# Stepwise changes to an antibody Fv against a YdhG-like protein

The target is a YdhG-like domain-containing protein from Bacteria candidate phyla.

Target sequence: MKSPWYEYLNKLDKEKRDIVVTILAIAKKHTLEPEETMSYGVPTLKSNGNYIIAVAAHKNHVGVYPFGEAPIIAVKHMLGDVKTSKGTICFPYNALPTEEQLAAIVAFNLNR

Starting Fv, numbered sequentially along each chain: VH: EVQLVESGGGLVQPGGSLRLSCAASGFTLSKYGIHWVRQAPGKGLEWVGWILSQYGLNDYADSVKGRFTISADTSKNTAYLQMNSLRAEDTAVYYCARLNKYTSYWGQGTLVTVSS VL: DIQMTQSPSSLSASVGDRVTITCRASQDIYYFLAWYQQKPGKAPKLLIYSADKLESGVPSRFSGSGSGTDFTLTISSLQPEDFATYYCQQKLFTPKTFGQGTKVEIK

Folding the sequences together gives this model.
Amino acid sequence: MKSPWYEYLNKLDKEKRDIVVTILAIAKKHTLEPEETMSYGVPTLKSNGNYIIAVAAHKNHVGVYPFGEAPIIAVKHMLGDVKTSKGTICFPYNALPTEEQLAAIVAFNLNR
Amino acid sequence: EVQLVESGGGLVQPGGSLRLSCAASGFTLSKYGIHWVRQAPGKGLEWVGWILSQYGLNDYADSVKGRFTISADTSKNTAYLQMNSLRAEDTAVYYCARLNKYTSYWGQGTLVTVSS
Amino acid sequence: DIQMTQSPSSLSASVGDRVTITCRASQDIYYFLAWYQQKPGKAPKLLIYSADKLESGVPSRFSGSGSGTDFTLTISSLQPEDFATYYCQQKLFTPKTFGQGTKVEIK
Repeated sequence: MKSPWYEYLNKLDKEKRDIVVTILAIAKKHTLEPEETMSYGVPTLKSNGNYIIAVAAHKNHVGVYPFGEAPIIAVKHMLGDVKTSKGTICFPYNALPTEEQLAAIVAFNLNR
Repeated sequence: EVQLVESGGGLVQPGGSLRLSCAASGFTLSKYGIHWVRQAPGKGLEWVGWILSQYGLNDYADSVKGRFTISADTSKNTAYLQMNSLRAEDTAVYYCARLNKYTSYWGQGTLVTVSS
Repeated sequence: DIQMTQSPSSLSASVGDRVTITCRASQDIYYFLAWYQQKPGKAPKLLIYSADKLESGVPSRFSGSGSGTDFTLTISSLQPEDFATYYCQQKLFTPKTFGQGTKVEIK
């Protein structure tokens, strides 16, 4: 069964694709019973029907979408100067998300 | 001031158990990843495991998986390393550490000796 | 698991020498690498984080470089207090493995 992420990932240049794949793999490692899907054109992980995290590459940053403002507020103490907006955490390519940050977002959404 | 203090080390026989404590002060332990790192006498550093207890997260090195458990008690601001089925190769100084992007805080270590 | 290989295992040097230590990862870890200094009987001390960023309070004679799989720690002019063992650690994902260490000794 091919991944629902395949077409999105294939459109990315190699560097951005490798980064997005790495971030999604780390997030999936921490996601209980992960389901790979697409949401609003973005690679997404679900668990038991709940949206957990989505990841997209942009020109100057990686967007991490934790499906709501609540998970952003919950992990804000770990983000330092990383830019956030409503529903998005914007990680520059020179300041990629750490495993700890990704795991915290996933865990918050698994337990809310 | 951020501090971590390990305790509970000592001499234990092979097959035995021991629980180490990592008491934290100057920060809320449950909000940060707490790592256990060990160092056998005359050897290098070996990552043992970690906990991010606010989110219910643990992971362990393969060498200790199934034998060691990391937990935390938020009311005491303390993390624990429960070590079961101890072996001679588990003999080491055990450190707890708070590691982040900008800084690291380490305890002074506690010695565990596994010997007959 | 990601394996971290340091070279050399030990070296002898004099005060004022330039010292270079290398660390190689078994897969791409981007810049998720830290360098530590450890003196006998003491806990490790962070020197470099994110491959090339100097920790607060660490002298400027220490520098880190590299990304991907090959990383270097350099001490531009060795001082008496720099005789210690140095470790690299990958921080991409758990287990967050260390290199085997490099002991820097007085010549």

All structures and binding outcomes here come from computed models of the complex, not from measurements.

Step 1. The changes are heavy p.Trp50Lys and light p.Thr94Tyr. Heavy Trp50 lies against target Glu100, and light Thr94 hydrogen-bonds to target Lys29 and Glu99. The predicted effect on binding, judged against the starting design, is a large reduction, and both are dropped. The variant cannot be placed reliably, so its contacts are unknown. Losing the broad indole surface or crowding a small polar site could be responsible.

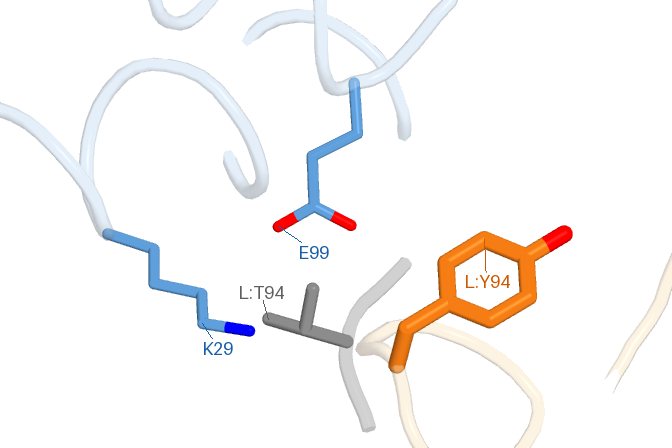
Light p.Thr94Tyr beside target Lys29 and Glu99, with the old side chain gray, the new one orange and target residues blue. Dashes in these pictures mark polar contacts in a single prediction; the text counts only contacts that most of the models share.

Step 2. Light p.Tyr30Arg is paired with light p.Leu92His. The tyrosine touches target Ile19 and hydrogen-bonds to Thr22, while the leucine touches Thr22 and Ile26. In this variant, the modelled hold on the target is weaker, and the starting design stays. No dependable binding geometry emerges, but charged or polar replacements plausibly suit this isoleucine-rich helix face poorly.

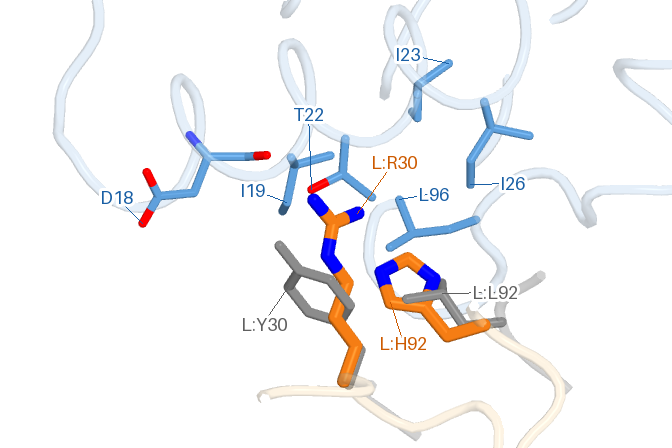
Light p.Tyr30Arg and p.Leu92His, overlaid on the earlier pose, near target Ile19, Thr22 and Ile26.

Step 3. Heavy p.Tyr55Phe removes a hydroxyl that bonds to the target Ala74 backbone, from a ring resting against Ala104, Ala107 and Phe108. The computed binding call is improved, making this the best design so far. The new ring contacts target Ala74, Val75, Ala104 and Phe108, suggesting that a nonpolar tip settles better between these helices. Elsewhere, heavy His35 bonds to target Glu100 and heavy Lys101 to the target Leu96 backbone, while light Lys96 loses its salt bridge to target Glu100.

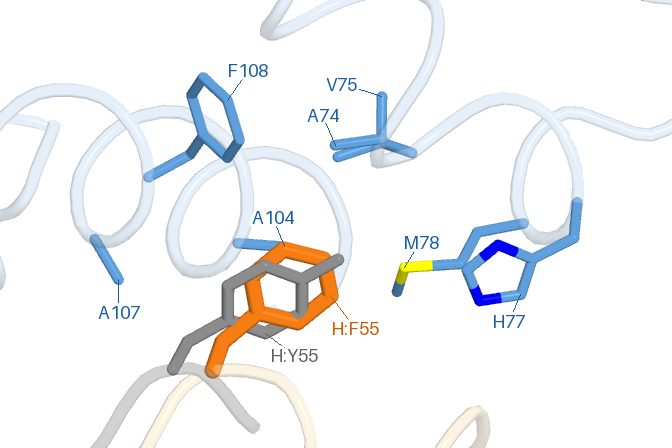
Heavy p.Tyr55Phe among target Ala74, Val75, Ala104, Ala107 and Phe108.

Step 4. Heavy p.Lys31Arg comes with heavy p.His35Tyr. The lysine touches target His77 and bonds to it through its own backbone; the histidine bonds to target Glu100. Introducing both is predicted to raise binding, and they carry forward. Heavy Arg31 adds a side-chain hydrogen bond to target His77, and heavy Tyr35 keeps the bond to target Glu100. Light Lys96 regains its salt bridge, while heavy Lys101 loses its bond. A fuller polar network may explain the gain, though neither change is isolated.

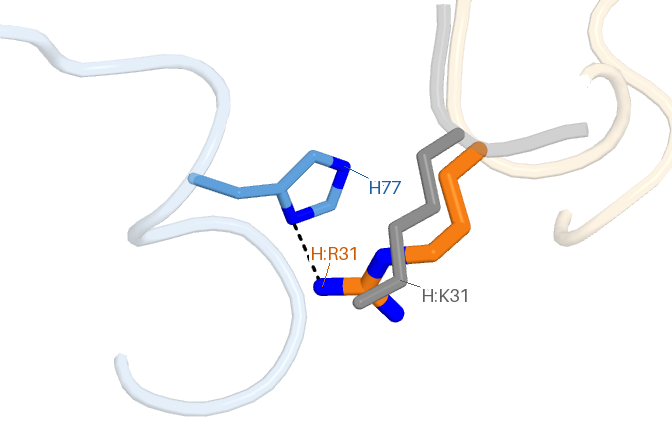
Heavy p.Lys31Arg beside target His77.

Step 5. Heavy p.Gln54His replaces a residue that only grazes target Ala74 and His77. With this change, the target is expected to find the antibody a looser partner, so glutamine stays. The histidine makes no consistent target contact. With so little interaction before or after, the contacts do not explain the loss.

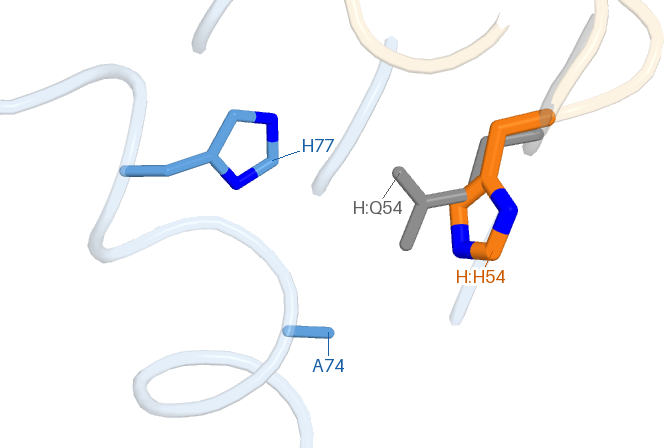
Heavy p.Gln54His near target Ala74 and His77.

Step 6. Heavy p.Asn100Glu and p.Lys101Arg alter neighbouring CDR-H3 residues, neither currently in steady contact with the target. The predicted effect, judged against the best design so far, is an improvement, and both are kept. Heavy Glu100 finds no regular partner, but heavy Arg101 meets target Ala95 and bonds to the Leu96 backbone. Light Tyr30 gains contact with target Asp18, while light Phe32 loses target Thr98. Arginine's reach may help, although the glutamate could contribute indirectly.

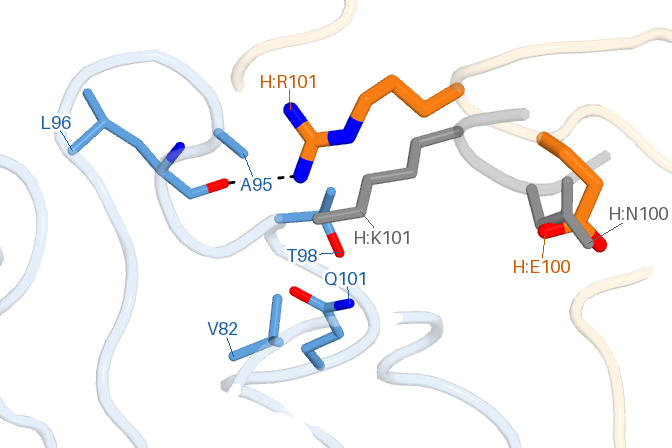
Heavy p.Asn100Glu and p.Lys101Arg near target Ala95, Leu96 and Thr98.

Step 7. Heavy p.Phe55Leu accompanies light p.Thr94Phe. Heavy Phe55 sits among target Ala74, Val75, Ala104 and Phe108; light Thr94 bonds to target Lys29 and Glu99. In this variant, the modelled hold is far weaker, and neither is kept. Heavy Leu55 reaches only target Ala104. Light Phe94 touches target Glu99 and Glu100 but retains only the backbone bond to Glu99. An underfilled hydrophobic site and lost polar bonds probably outweigh new backbone bonds elsewhere.

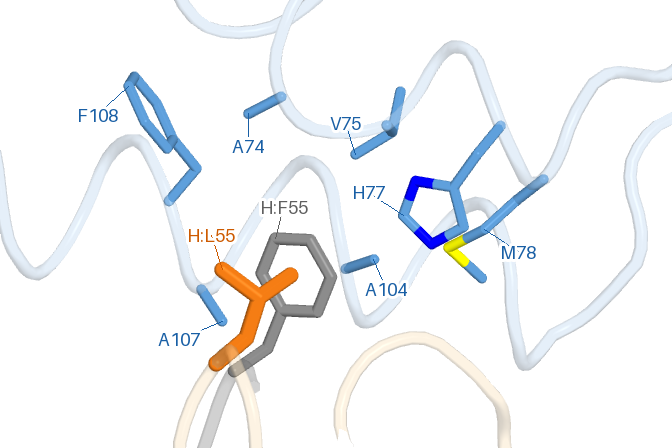
Heavy p.Phe55Leu among target Ala74, Val75, Ala104 and Phe108.

Step 8. Light p.Tyr31Arg joins light p.Thr94Ser. The tyrosine now merely brushes target Tyr93, while the threonine bonds to target Lys29 and Glu99. The computed call is improved relative to the best design so far, and both carry forward. Light Arg31 contacts target Asn94, and light Ser94 keeps the bonds to target Glu99, though not Lys29. Light Tyr30 and Phe32 gain contacts along target Leu96 to Thr98, so the pair may seat CDR-L1 better against that loop.

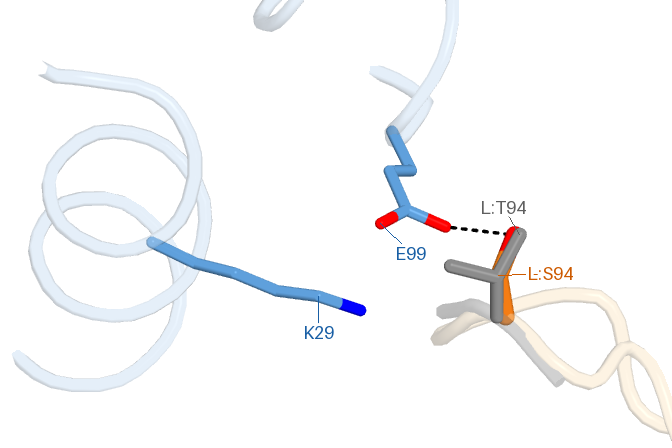
Light p.Thr94Ser beside target Lys29 and Glu99.

Step 9. Heavy p.Arg31Leu replaces a residue that touches target His77 and bonds to it through both backbone and side chain. Introducing it is predicted to leave binding about the same, so arginine stays. Leucine preserves the packing and backbone bond, while heavy Gln54 gains bonds to target Ala74 and His77. The arginine's side-chain bond therefore seems dispensable or replaceable.

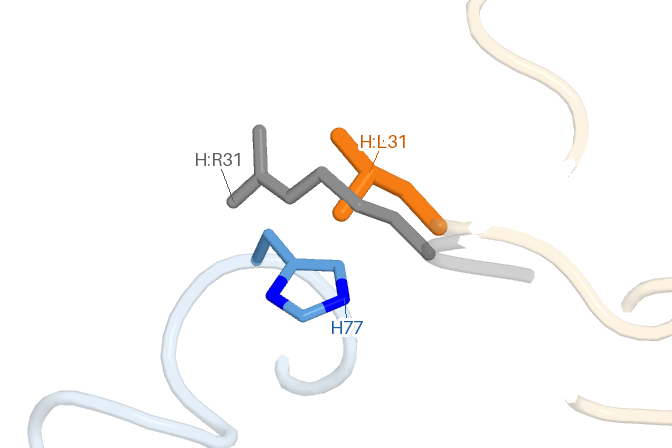
Heavy p.Arg31Leu beside target His77.

Step 10. Heavy p.Phe55Ile exchanges the ring contacting target Ala74, Val75, Ala104 and Phe108 for a branched aliphatic group. The target is expected to find this antibody a much looser partner, and the change is dropped. Isoleucine reaches only target Ala107, and heavy Tyr35 loses its packing against target Glu100. Hydrophobicity alone appears insufficient without the ring's length and flat shape.

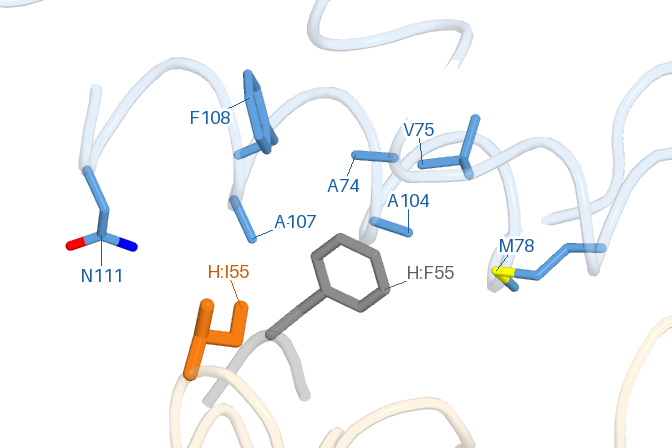
Heavy p.Phe55Ile among target Val75, Ala104, Ala107 and Phe108.

Step 11. Heavy p.Leu99Met is combined with light p.Leu92Ser. Heavy Leu99 has no persistent target contact, whereas light Leu92 rests against target Thr22. The computed call is greatly weakened binding, so both leucines stay. The variant's placement is too uncertain to assign contacts. Serine may leave the target helix poorly covered, or methionine may disturb CDR-H3.

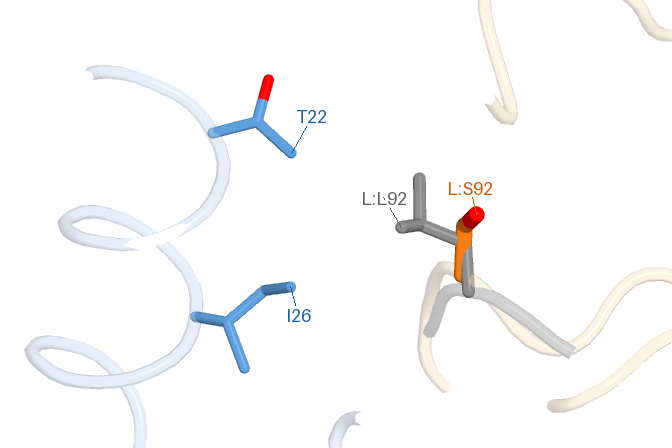
Light p.Leu92Ser, overlaid on the earlier pose, near target Thr22 and Ile26.

Step 12. The changes are heavy p.Leu52Thr and light p.Tyr30Asn. The leucine touches target Met78; the tyrosine covers target Ile19, Thr22 and Leu96, bonding to Thr22 and the Asp18 backbone. Introducing both is predicted to lower binding sharply, and neither is kept. Threonine has no steady contact, and asparagine only skims the tyrosine's former partners. The smaller polar groups probably give up packing at two separate patches.

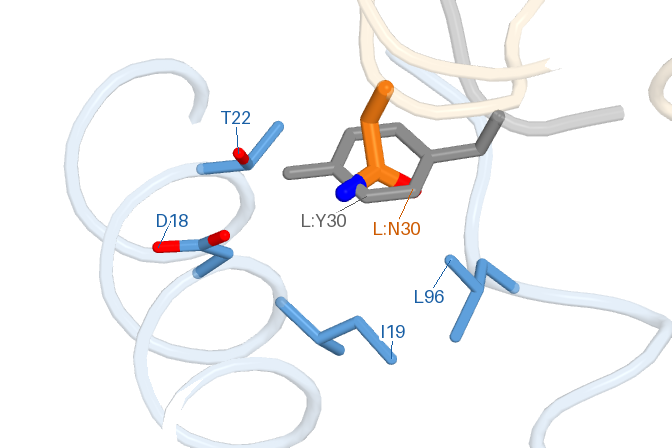
Light p.Tyr30Asn near target Asp18, Ile19, Thr22 and Leu96.

Step 13. Heavy p.Phe55Met comes with light p.Leu92Pro. The phenylalanine contacts target Ala74, Val75, Ala104 and Phe108, and the leucine contacts target Thr22. With both installed, the antibody is expected to be a far looser partner, so they are discarded. The model settles on no reliable arrangement. Flexible methionine may substitute poorly for a ring, and proline may distort CDR-L3.

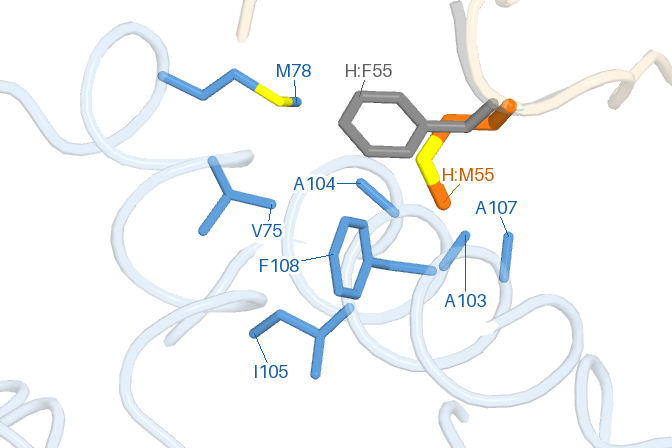
Heavy p.Phe55Met, overlaid on the earlier pose, near target Val75, Ala104 and Phe108.

Step 14. Light p.Phe93Ile replaces a ring lying against target Ile26. The predicted effect on binding, judged against the best design so far, is an improvement, and the change carries forward. Isoleucine retains that contact and adds target Lys29. Its compact, branched shape may fit better between Ile26 and the hydrocarbon stretch of the lysine on this helix.

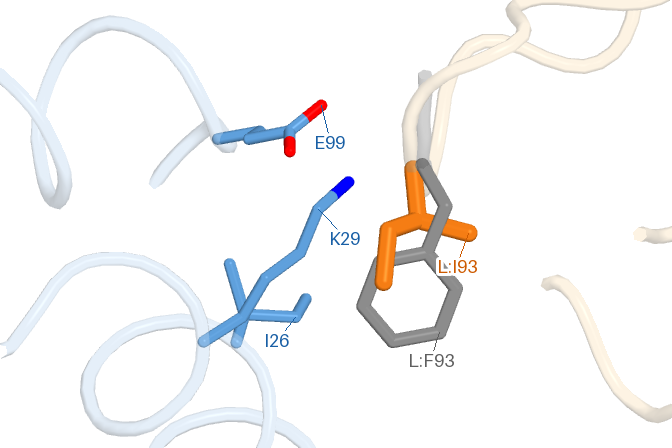
Light p.Phe93Ile beside target Ile26, Lys29 and Glu99.

Step 15. Heavy p.Tyr32Leu alters a residue that leans on target His77. In this variant, the modelled hold is essentially unchanged, and tyrosine stays. Leucine scarcely reaches the histidine, but heavy Gln54 gains a hydrogen bond to it. Either the ring contributes little or the new bond offsets its loss.

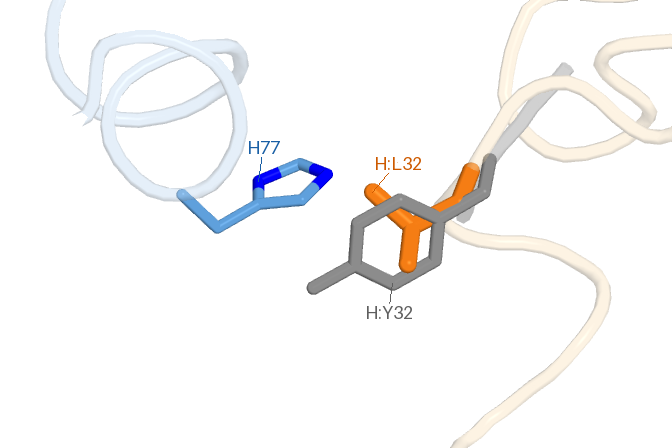
Heavy p.Tyr32Leu beside target His77.

Step 16. Heavy p.Arg101Ser is paired with light p.Phe32Leu. The arginine touches target Ala95 and bonds to the Leu96 backbone; the phenylalanine covers target Leu96, Pro97 and Thr98. The computed call is weakened binding, and both are dropped. Serine bonds instead to the target Met78 backbone, leucine only grazes the loop, and light Ile93 and Ser94 lose contacts with target Lys29. Reduced coverage of the loop is a likely cause.

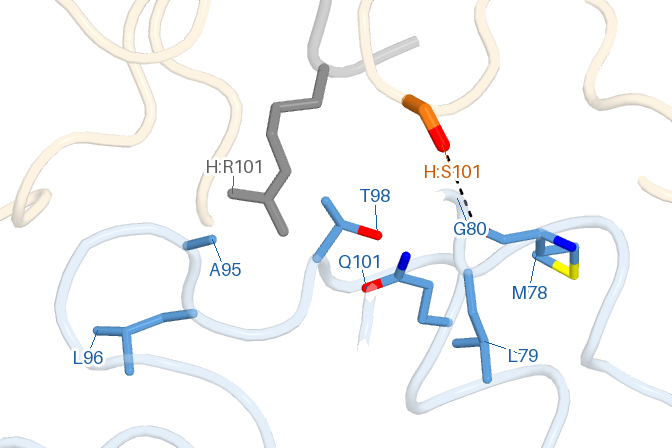
Heavy p.Arg101Ser near target Met78, Ala95 and Leu96.

Step 17. Heavy p.Phe55Leu, now alone, removes the ring from among target Ala74, Val75, Ala104 and Phe108. Introducing it is predicted to lower binding, so phenylalanine stays. Leucine contacts target Ala104 and Ala107, and heavy Leu52 shifts from target Met78 to Ala104. The shorter side chain seems unable to bridge both helices. The larger loss in step 7 suggests that light Phe94 also carries a cost, although the backgrounds differ.

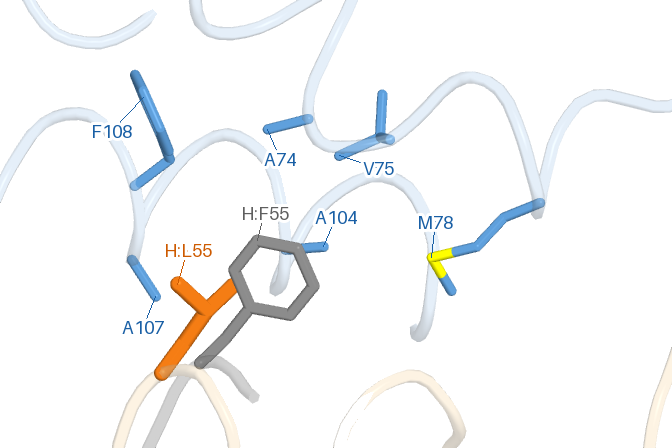
Heavy p.Phe55Leu among target Val75, Met78, Ala104, Ala107 and Phe108.

Step 18. Heavy p.Arg101Lys restores the starting residue where arginine touches target Ala95 and bonds to the Leu96 backbone. The target is expected to find this a roughly unchanged partner, and arginine is retained. Lysine makes only glancing contact with target Ala95, Leu96 and Thr98. A long cationic side chain may suffice, which cautions against crediting step 6 to arginine alone.

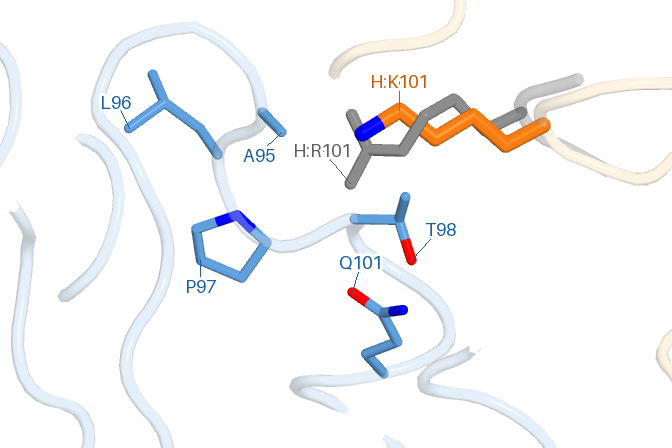
Heavy p.Arg101Lys near target Ala95, Leu96 and Thr98.

The best design overall comes from step 14 and is predicted to bind far better than the start, with a confidently modelled interface. It carries heavy p.Lys31Arg, p.His35Tyr, p.Tyr55Phe, p.Asn100Glu and p.Lys101Arg, together with light p.Tyr31Arg, p.Phe93Ile and p.Thr94Ser.

Final sequence: VH: EVQLVESGGGLVQPGGSLRLSCAASGFTLSRYGIYWVRQAPGKGLEWVGWILSQFGLNDYADSVKGRFTISADTSKNTAYLQMNSLRAEDTAVYYCARLERYTSYWGQGTLVTVSS VL: DIQMTQSPSSLSASVGDRVTITCRASQDIYRFLAWYQQKPGKAPKLLIYSADKLESGVPSRFSGSGSGTDFTLTISSLQPEDFATYYCQQKLISPKTFGQGTKVEIK

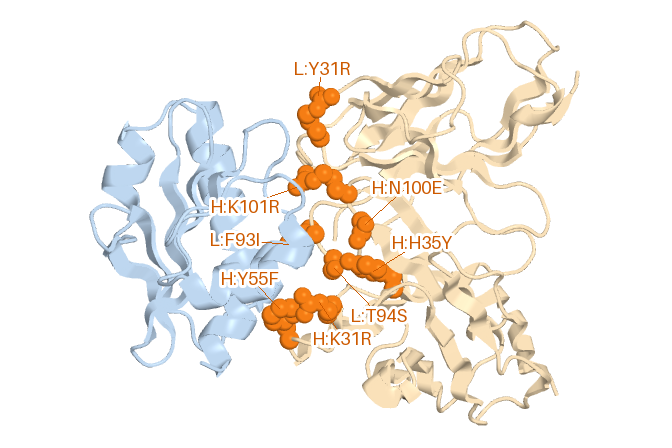
The whole final complex, with the target pale blue, the antibody pale orange and side chains that differ from the start as orange spheres.

Against this target, the predictions favor well-shaped nonpolar side chains on its helices. The clearest preferences are phenylalanine at heavy 55, spanning target Ala74, Val75, Ala104 and Phe108, and isoleucine at light 93, against target Ile26 and Lys29. Paired changes suggest, less firmly, keeping light Tyr30 and Leu92 on the helix around target Thr22, light Phe32 over target Leu96 to Thr98, and heavy Leu52 against target Met78.

The favored models meet target Glu99 and Glu100 with a small hydroxyl residue at light 94, a hydrogen-bond donor at heavy 35, salt bridges from light Lys96 and the ring of heavy Trp50. They tolerate leucine at heavy 31 or 32, beside target His77, and either lysine or arginine at heavy 101. They disfavor aliphatic replacements at heavy 55 and histidine at heavy 54, along with combinations that put bulky rings at light 94, polar residues or proline at light 92, or nonaromatic residues at light 30 or 32.